Biochemist: Which surface of the target does this nanobody cover?

Structural biologist: It covers a patch of strands and neighbouring loops on a DUF1579 domain-containing protein from the Terrabacteria group, where aromatic and aliphatic side chains lie among charged ones. All the structures and effects we discuss are model predictions, untested by experiment.

Biochemist: The target sequence is: MPAAQARRGLTDGAPSERNGPAARTVFEWILNGQFLLQRAEIPDVPTAPDVHAIIGVDRDGPGYLQHYFDSRGVARVYAMTLDGDVWRLVRSVEDFSPLNFWQRFTGTFSEDGGVIRGAWETSPDGSSWEHDFDLTYTRLA

The starting nanobody is: QLQLVESGGGLVQAGGSMRLSCAASRNILSFVMGWHRQAPGKQRELVAKIYGDSTDYADSVKGRFTISRDNTKNTVYLQMNSLKVEDTAVYYCAAFHDTLGITYWGQGTQVTVSS

Backbone model:
Amino acid sequence: MPAAQARRGLTDGAPSERNGPAARTVFEWILNGQFLLQRAEIPDVPTAPDVHAIIGVDRDGPGYLQHYFDSRGVARVYAMTLDGDVWRLVRSVEDFSPLNFWQRFTGTFSEDGGVIRGAWETSPDGSSWEHDFDLTYTRLA
Amino acid sequence: QLQLVESGGGLVQAGGSMRLSCAASRNILSFVMGWHRQAPGKQRELVAKIYGDSTDYADSVKGRFTISRDNTKNTVYLQMNSLKVEDTAVYYCAAFHDTLGITYWGQGTQVTVSS
């Protein structure tokens, strides 16, 4: 149920003022509805990575896991929650990325579900968080 | 936006040492930081990069150059030892944002190695 609601709010991405070039994001259910596939690309920026992320239930903990892969060969795991109108991703476990810092995303759905306003943050220690960049998803209508 | 300012370049005799600095206008945690160089009439080439604690070097500089970073000062360094005339170039700091796929460049600093 929470993943289906997020899918309705995240059908396509479009540029907003300070979030950089537009990305197109599509969500679809795969593997008999057991996982949600998120695909993102920025076709007008050749250096931007294409992303496939797979979201499923976290069998070993609360909430969900998002397994992130991109066209640069980067692979990451994010702990994910969707609580009411708030979508959160946190890089909370060691993964195969060479980065030794923490990341989190917090996004809030608009009332009609047509916009998610969010931001990515980084932390050197998991406690002190600094803004990295804003990211707004806008449904294409 | 991210601004990068290189410093530390200049004239040095072959066999000498020099340290370049690249000061960033914000934290660099989510960036692959690197040094590139461009000699006159040649293409810009990667010299060294650092991503988290992982470093990588061009074969021509291995064992002579060391890249490092100080995240509390938002600064990346290139220690250059045993300099050769072939190392003469404009050296550029680069920052590649891991998620956005955007590269930011500094204005460059000249390094001249005299024989």
């Amino acid at each position: 149920m929470p993943a289906a609601q997020a899918r309705r709010g995240l059908t396509d991405g479009a540029p907003s003022e300070r979030n950089g070039p537009a990305a197109r994001t599509v969500f679809e259910w795969i593997l008999n509805g057991q996982f949600l596939l998120q695909r993102a690309e920025i076709p007008d920026v050749p250096t931007a990575p294409d992303v496939h992320a797979i979201i499923g239930v976290d069998r070993d903990g609360p909430g969900y896991l998002q397994h992130y892969f991109d066209s640069r060969g980067v692979a990451r795991v994010y702990a994910m929650t969707l609580d009411g109108d708030v979508w959160r991703l946190v890089r909370s476990v060691e993964d195969f990325s060479p980065l030794n810092f923490w990341q989190r995303f917090t996004g809030t759905f608009s009332e009609d579900g047509g916009v998610i306003r969010g931001a990515w943050e980084t932390s050197p220690d998991g406690s002190s968080w600094e803004h990295d960049f804003d990211l707004t998803y806008t449904r294409l209508a | 936006q991210l601004q990068l300012v290189e410093s530390g370049g200049g004239l040095v005799q072959a066999g000498g040492s020099m340290r370049l600095s690249c000061a960033a206008s914000r934290n660099i945690l989510s960036f692959v930081m690197g040094w590139h160089r461009q000699a006159p009439g040649k293409q810009r080439e990667l010299v060294a990069k650092i991503y988290g604690d992982s470093t990588d070097y061009a074969d021509s500089v291995k064992g002579r150059f060391t890249i490092s970073r100080d995240n509390t000062k938002n600064t990346v360094y290139l220690q250059m030892n045993s300099l050769k005339v072939e190392d003469t170039a404009v050296y550029y700091c680069a920052a590649f944002h891991d998620t956005l796929g955007i590269t930011y460049w500094g204005q460059g600093t000249q390094v001249t190695v005299s024989s």

Numbering runs sequentially along each chain, without an antibody scheme. What do p.Leu29Ser in the binder's CDR1 and p.Tyr51Trp in CDR2 do?

Structural biologist: This mutant is predicted to bind more weakly than the start. Binder Leu29 originally rests against target Phe101, Thr122 and Pro124, while Tyr51 touches target Leu99 and hydrogen-bonds to Arg76. Serine may give up nonpolar contact, but the mutant cannot be placed reliably, so its contacts are unknown.

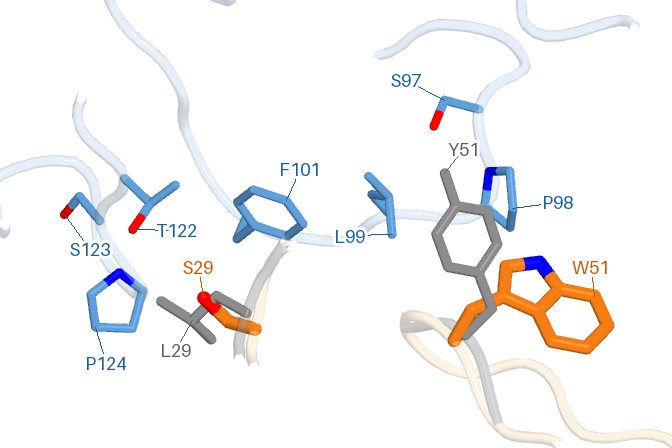
Mutations p.Leu29Ser and p.Tyr51Trp are overlaid on the earlier pose near target Leu99, Phe101 and Pro124, with old side chains gray, new ones orange and target residues blue. Only one of the repeated predictions is pictured each time, with dashes for its possible hydrogen bonds; the discussion ignores those that don't recur across predictions.

Biochemist: What about p.Asn27Trp with p.Ser30Ile, both in CDR1?

Structural biologist: Weaker binding is predicted. Binder Asn27 and Ser30 hydrogen-bond to target Glu130 and Asp132, respectively. Larger, hydrophobic replacements plausibly suit that acidic strand poorly, although no dependable pose emerges to show it.

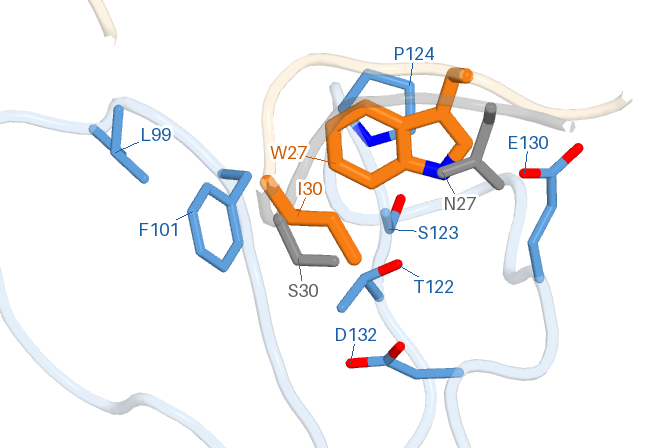
Mutations p.Asn27Trp and p.Ser30Ile appear with target Phe101, Glu130 and Asp132.

Biochemist: And p.Asn27Phe with p.Ser30Asp?

Structural biologist: That pair is predicted to bind much more weakly. Its placement is also uncertain, but phenylalanine cannot supply the hydrogen bond to target Glu130, and aspartate could be repelled by target Asp132.

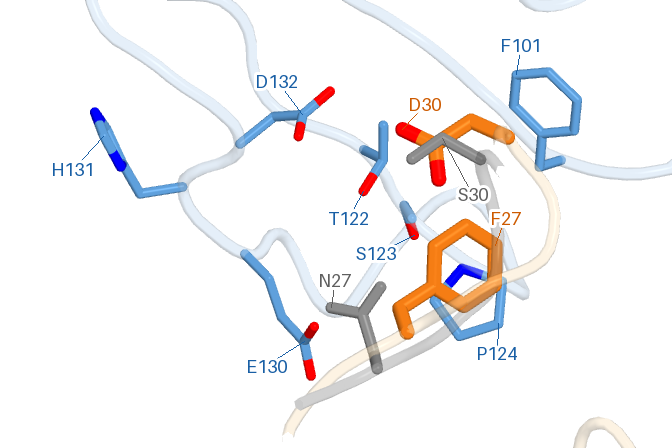
Target Glu130, His131 and Asp132 accompany p.Asn27Phe and p.Ser30Asp.

Biochemist: How does p.Tyr51Glu fare alongside p.Thr99Gly in CDR3?

Structural biologist: The prediction is far weaker binding, so the start remains the working design. Binder Tyr51 lies against target Leu99, and binder Thr99 against target Phe133. A charged side chain and a glycine could sacrifice both contacts, though there is no trustworthy pose to check.

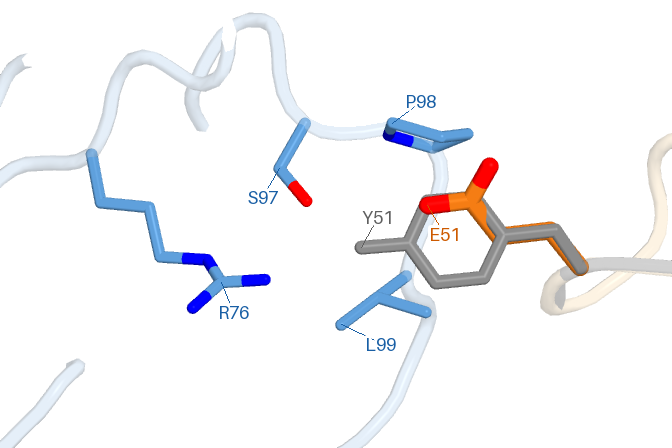
Mutation p.Tyr51Glu is overlaid on the earlier pose beside target Arg76 and Leu99.

Biochemist: What happens with p.Gly52Ser alone, in CDR2?

Structural biologist: It is predicted to bind much more tightly and becomes the working design. Glycine only grazes target Pro98 and Asn100. Serine settles against target Leu99 and hydrogen-bonds to both the backbone and side chain of Asn100. The binder shifts, and its Tyr51 and Asp98 lose their hydrogen bond and salt bridge to target Arg76. The new hold on the loop apparently outweighs those losses.

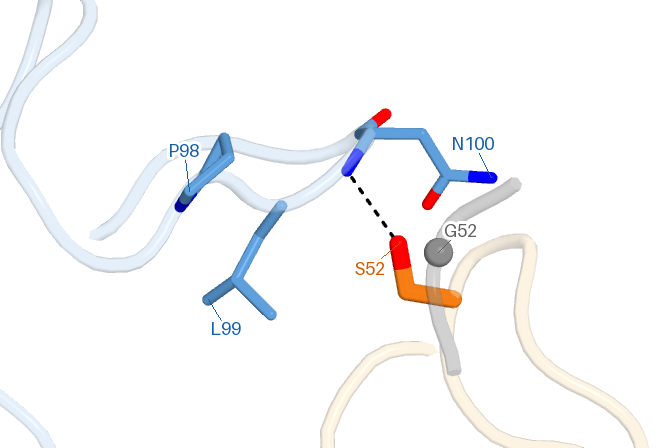
Mutation p.Gly52Ser is shown with target Pro98, Leu99 and Asn100.

Biochemist: On that background, what do p.Arg26Asp in CDR1 and p.Asp53Gln in CDR2 do?

Structural biologist: They weaken predicted binding. Binder Arg26 forms a salt bridge with target Asp132 and hydrogen-bonds to its backbone, whereas aspartate makes no lasting contact. Binder Gln53 still touches target Asn100, but without the hydrogen bond. The bond from binder Asn27 to target Glu130 also goes, so either mutation could contribute.

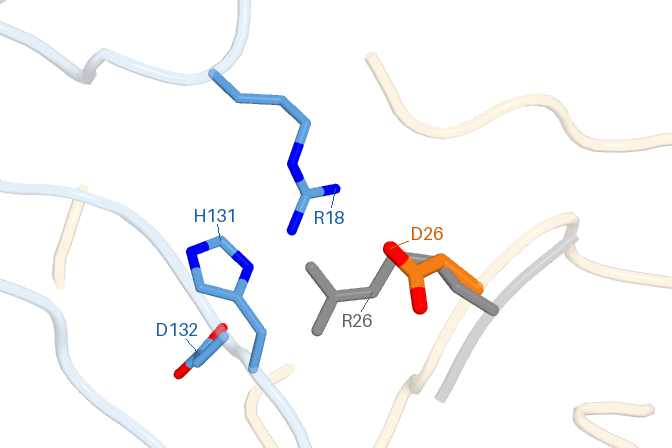
Mutation p.Arg26Asp appears beside target Arg18, His131 and Asp132.

Biochemist: What about p.Tyr51Phe with p.Thr99Met?

Structural biologist: This mutant is predicted to bind more tightly, and both mutations carry forward. Binder Phe51 keeps tyrosine's contacts with target Leu99 and Phe101, and the hydroxyl, already parted from target Arg76, seems dispensable. Binder Met99 meets target Phe133, as threonine does. Less polar side chains may suit these surfaces, but unchanged partners do not reveal which mutation helps.

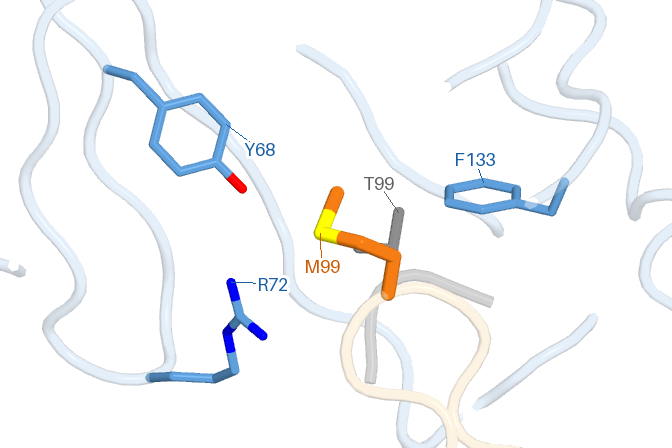
Target Tyr68, Arg72 and Phe133 are drawn around p.Thr99Met.

Biochemist: And p.Ser52Gly together with p.Met99Gly?

Structural biologist: Binding is predicted to be far weaker. No reliable pose results, but the glycines remove the side chains that engage target Asn100 and Phe133, and may also loosen the binder's loops.

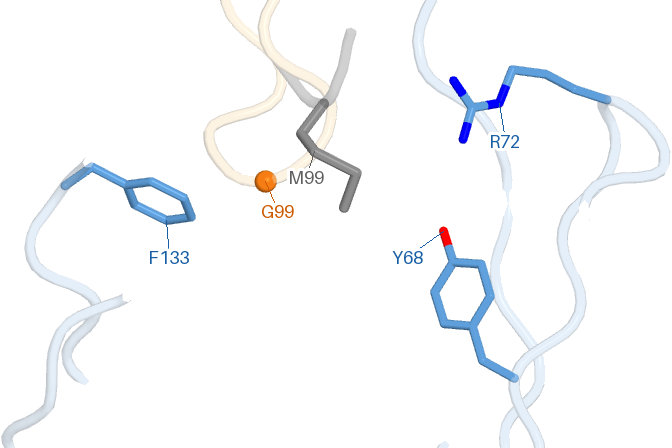
Mutation p.Met99Gly is shown with target Tyr68, Arg72 and Phe133.

Biochemist: How do p.Met99Arg and p.Tyr104Glu, both in CDR3, compare?

Structural biologist: Tighter binding is predicted, and both join the working design. Binder Arg99 reaches target Trp120 as well as Phe133, and arginine's long, flat-ended, positive side chain often suits aromatic rings. Binder Tyr104 only brushes target Glu17, and its replacement has no stable partner. Binder Asn27 also gains a hydrogen bond to the target's His131 backbone. Arginine offers a plausible explanation, but its effect is not isolated.

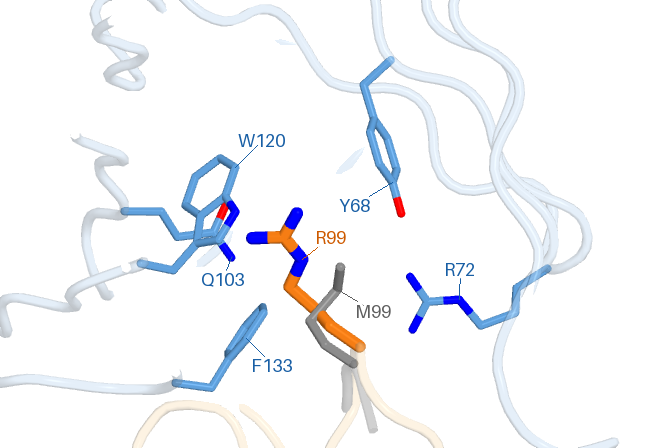
Mutation p.Met99Arg appears with target Gln103, Trp120 and Phe133.

Biochemist: What does p.Ser52Lys do?

Structural biologist: The mutant is predicted to bind much more weakly. Lysine touches target Asn100 but loses serine's hydrogen bonds and its contact with target Leu99. Neighbouring binder Asp53 also stops resting against Asn100. Together with the glycine comparison, this suggests that the site needs a short hydrogen-bonding side chain.

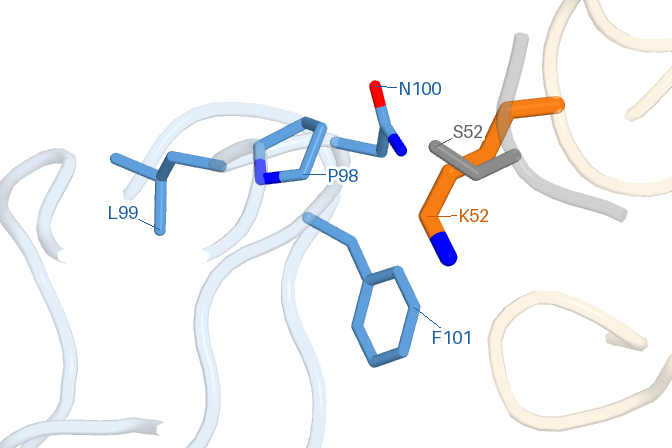
Target Leu99, Asn100 and Phe101 accompany p.Ser52Lys.

Biochemist: What about p.Ser30Thr with p.Gly101Arg, the latter in CDR3?

Structural biologist: Predicted binding weakens. Binder Thr30 keeps the hydrogen bond to target Asp132 and adds packing there and against Phe101. Binder Gly101 bonds through its backbone to target Thr47. Arginine bonds to that residue's backbone and touches target Ala48 and Pro49, but brings positive charge near target Arg72. Binder Phe96 also loses contact with target Thr47. Repulsion may outweigh the added packing.

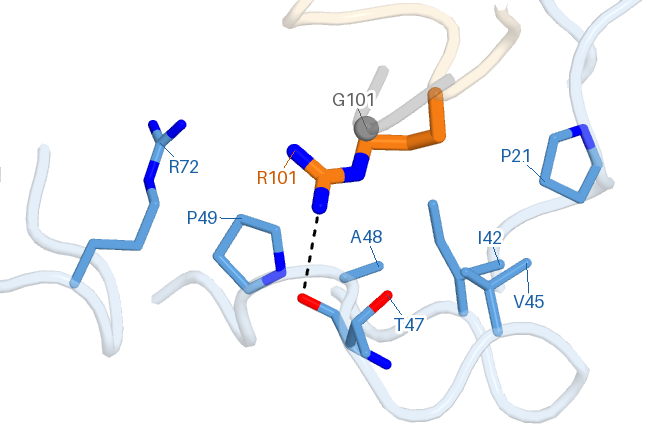
Mutation p.Gly101Arg is shown among target Thr47, Ala48, Pro49 and Arg72.

Biochemist: And p.Ser30Thr paired with p.Leu100Ala in CDR3?

Structural biologist: This one is predicted to bind far more weakly. Threonine behaves as before, and binder Ala100 still touches target Phe133, though it offers less surface than leucine. The pose moves, costing binder Asn27 contacts with target Thr122, Glu130 and His131. Leucine may help seat the binder, but neither mutation is examined alone.

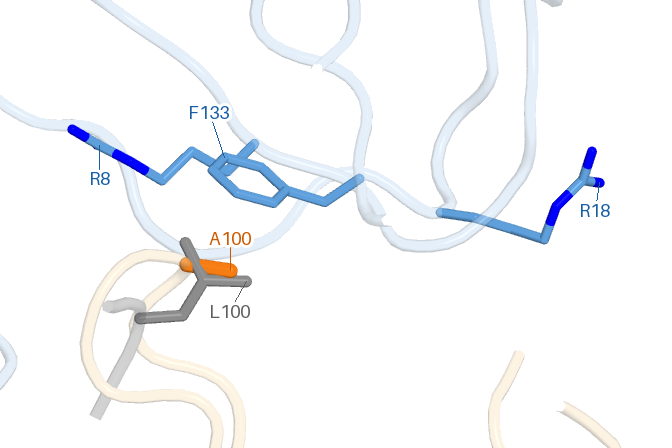
Mutation p.Leu100Ala appears with target Arg8, Arg18 and Phe133.

Biochemist: How does p.Arg99Met fare with p.Thr103Ile, also in CDR3?

Structural biologist: Much weaker binding is predicted. Methionine keeps target Phe133 but loses Trp120, while binder position 103 has no persistent contact either way. Binder Leu100 gains contacts with target Arg8 and Leu10, but hydrogen bonds to target His131 and Arg72 disappear, as does packing against Thr47. This fits a role for arginine, although isoleucine could act indirectly.

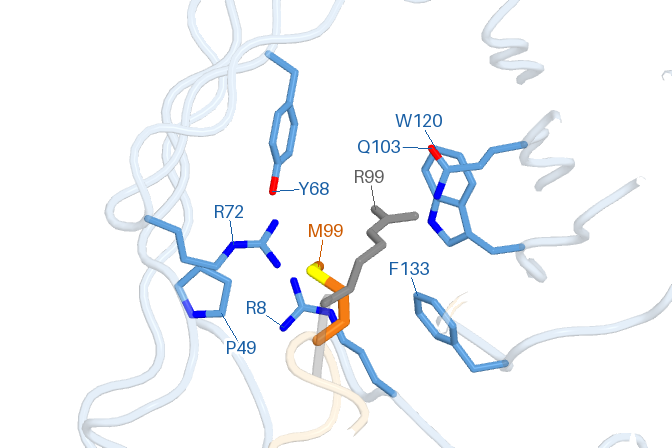
Target Arg72, Trp120 and Phe133 are drawn with p.Arg99Met.

Biochemist: What about p.Leu29Phe with p.Arg99Thr?

Structural biologist: The pair is predicted to bind more weakly. Binder Phe29 retains target Phe101, Thr122 and Pro124 but loses Ser123, and binder Asn27 loses its hydrogen bond to Thr122. Binder Thr99 touches target Phe133 without reaching Trp120. The cost could arise in either loop.

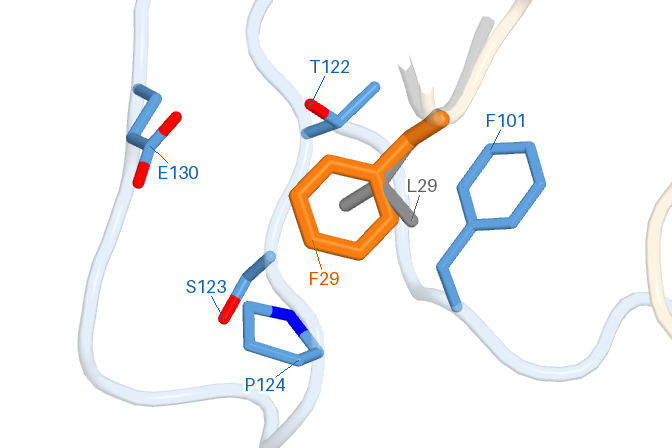
Mutation p.Leu29Phe appears beside target Phe101, Thr122, Ser123 and Pro124.

Biochemist: And p.Leu100Phe by itself?

Structural biologist: Predicted binding is far weaker. Both side chains lie against target Phe133, and binder Asp98 even regains its salt bridge with target Arg76, so the contacts do not explain the result.

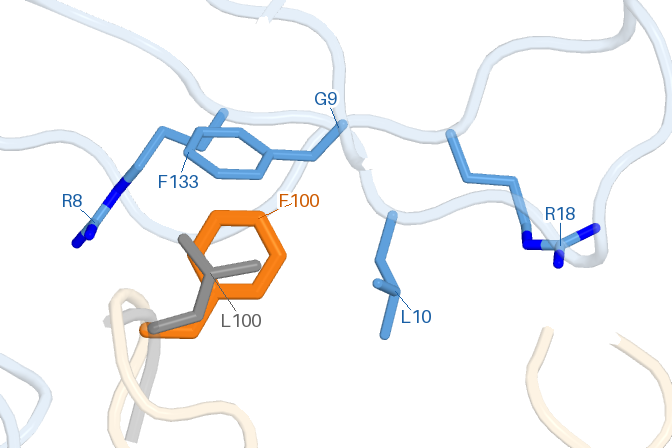
Mutation p.Leu100Phe is shown with target Arg8, Leu10, Arg18 and Phe133.

Biochemist: Which design comes out best overall?

Structural biologist: The working design carrying p.Tyr51Phe, p.Gly52Ser, p.Thr99Arg and p.Tyr104Glu, which is predicted to bind much more tightly than the start. Its sequence is: QLQLVESGGGLVQAGGSMRLSCAASRNILSFVMGWHRQAPGKQRELVAKIFSDSTDYADSVKGRFTISRDNTKNTVYLQMNSLKVEDTAVYYCAAFHDRLGITEWGQGTQVTVSS

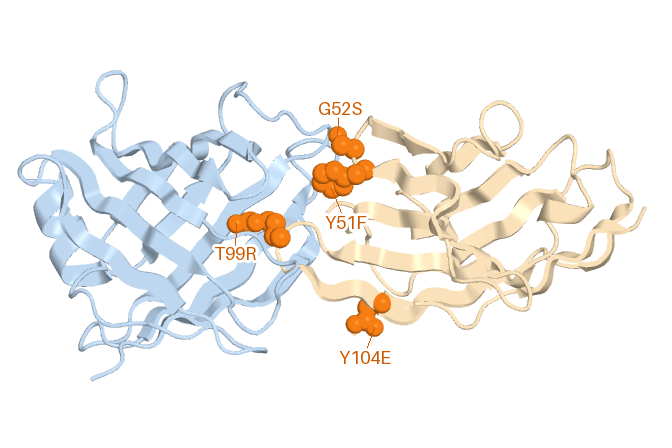
The whole final complex shows the target in pale blue and the binder in pale orange, with side chains that differ from the start as orange spheres.

Biochemist: So what does this target want from a binder?

Structural biologist: The predictions most clearly favor serine at binder position 52, hydrogen-bonding to target Asn100, and leucine at binder position 100, against target Phe133. Single mutations support both.

The other preferences rest on paired mutations. In CDR1, the predictions favor positive Arg26 and small, polar Asn27 and Ser30 facing the target's acidic Glu130 and Asp132, with binder Leu29 covering target Phe101 and Pro124. In CDR2, they favor aromatic Phe51 against target Leu99 and Phe101, and binder Asp53 bonding to target Asn100. In CDR3, they favor Arg99 spanning target Trp120 and Phe133.

On the binder, they argue against acidic or bulky hydrophobic residues facing the acidic strand, glycine or lysine at 52, glycine at 99, phenylalanine and probably alanine at 100, and positive charge at 101 near target Arg72.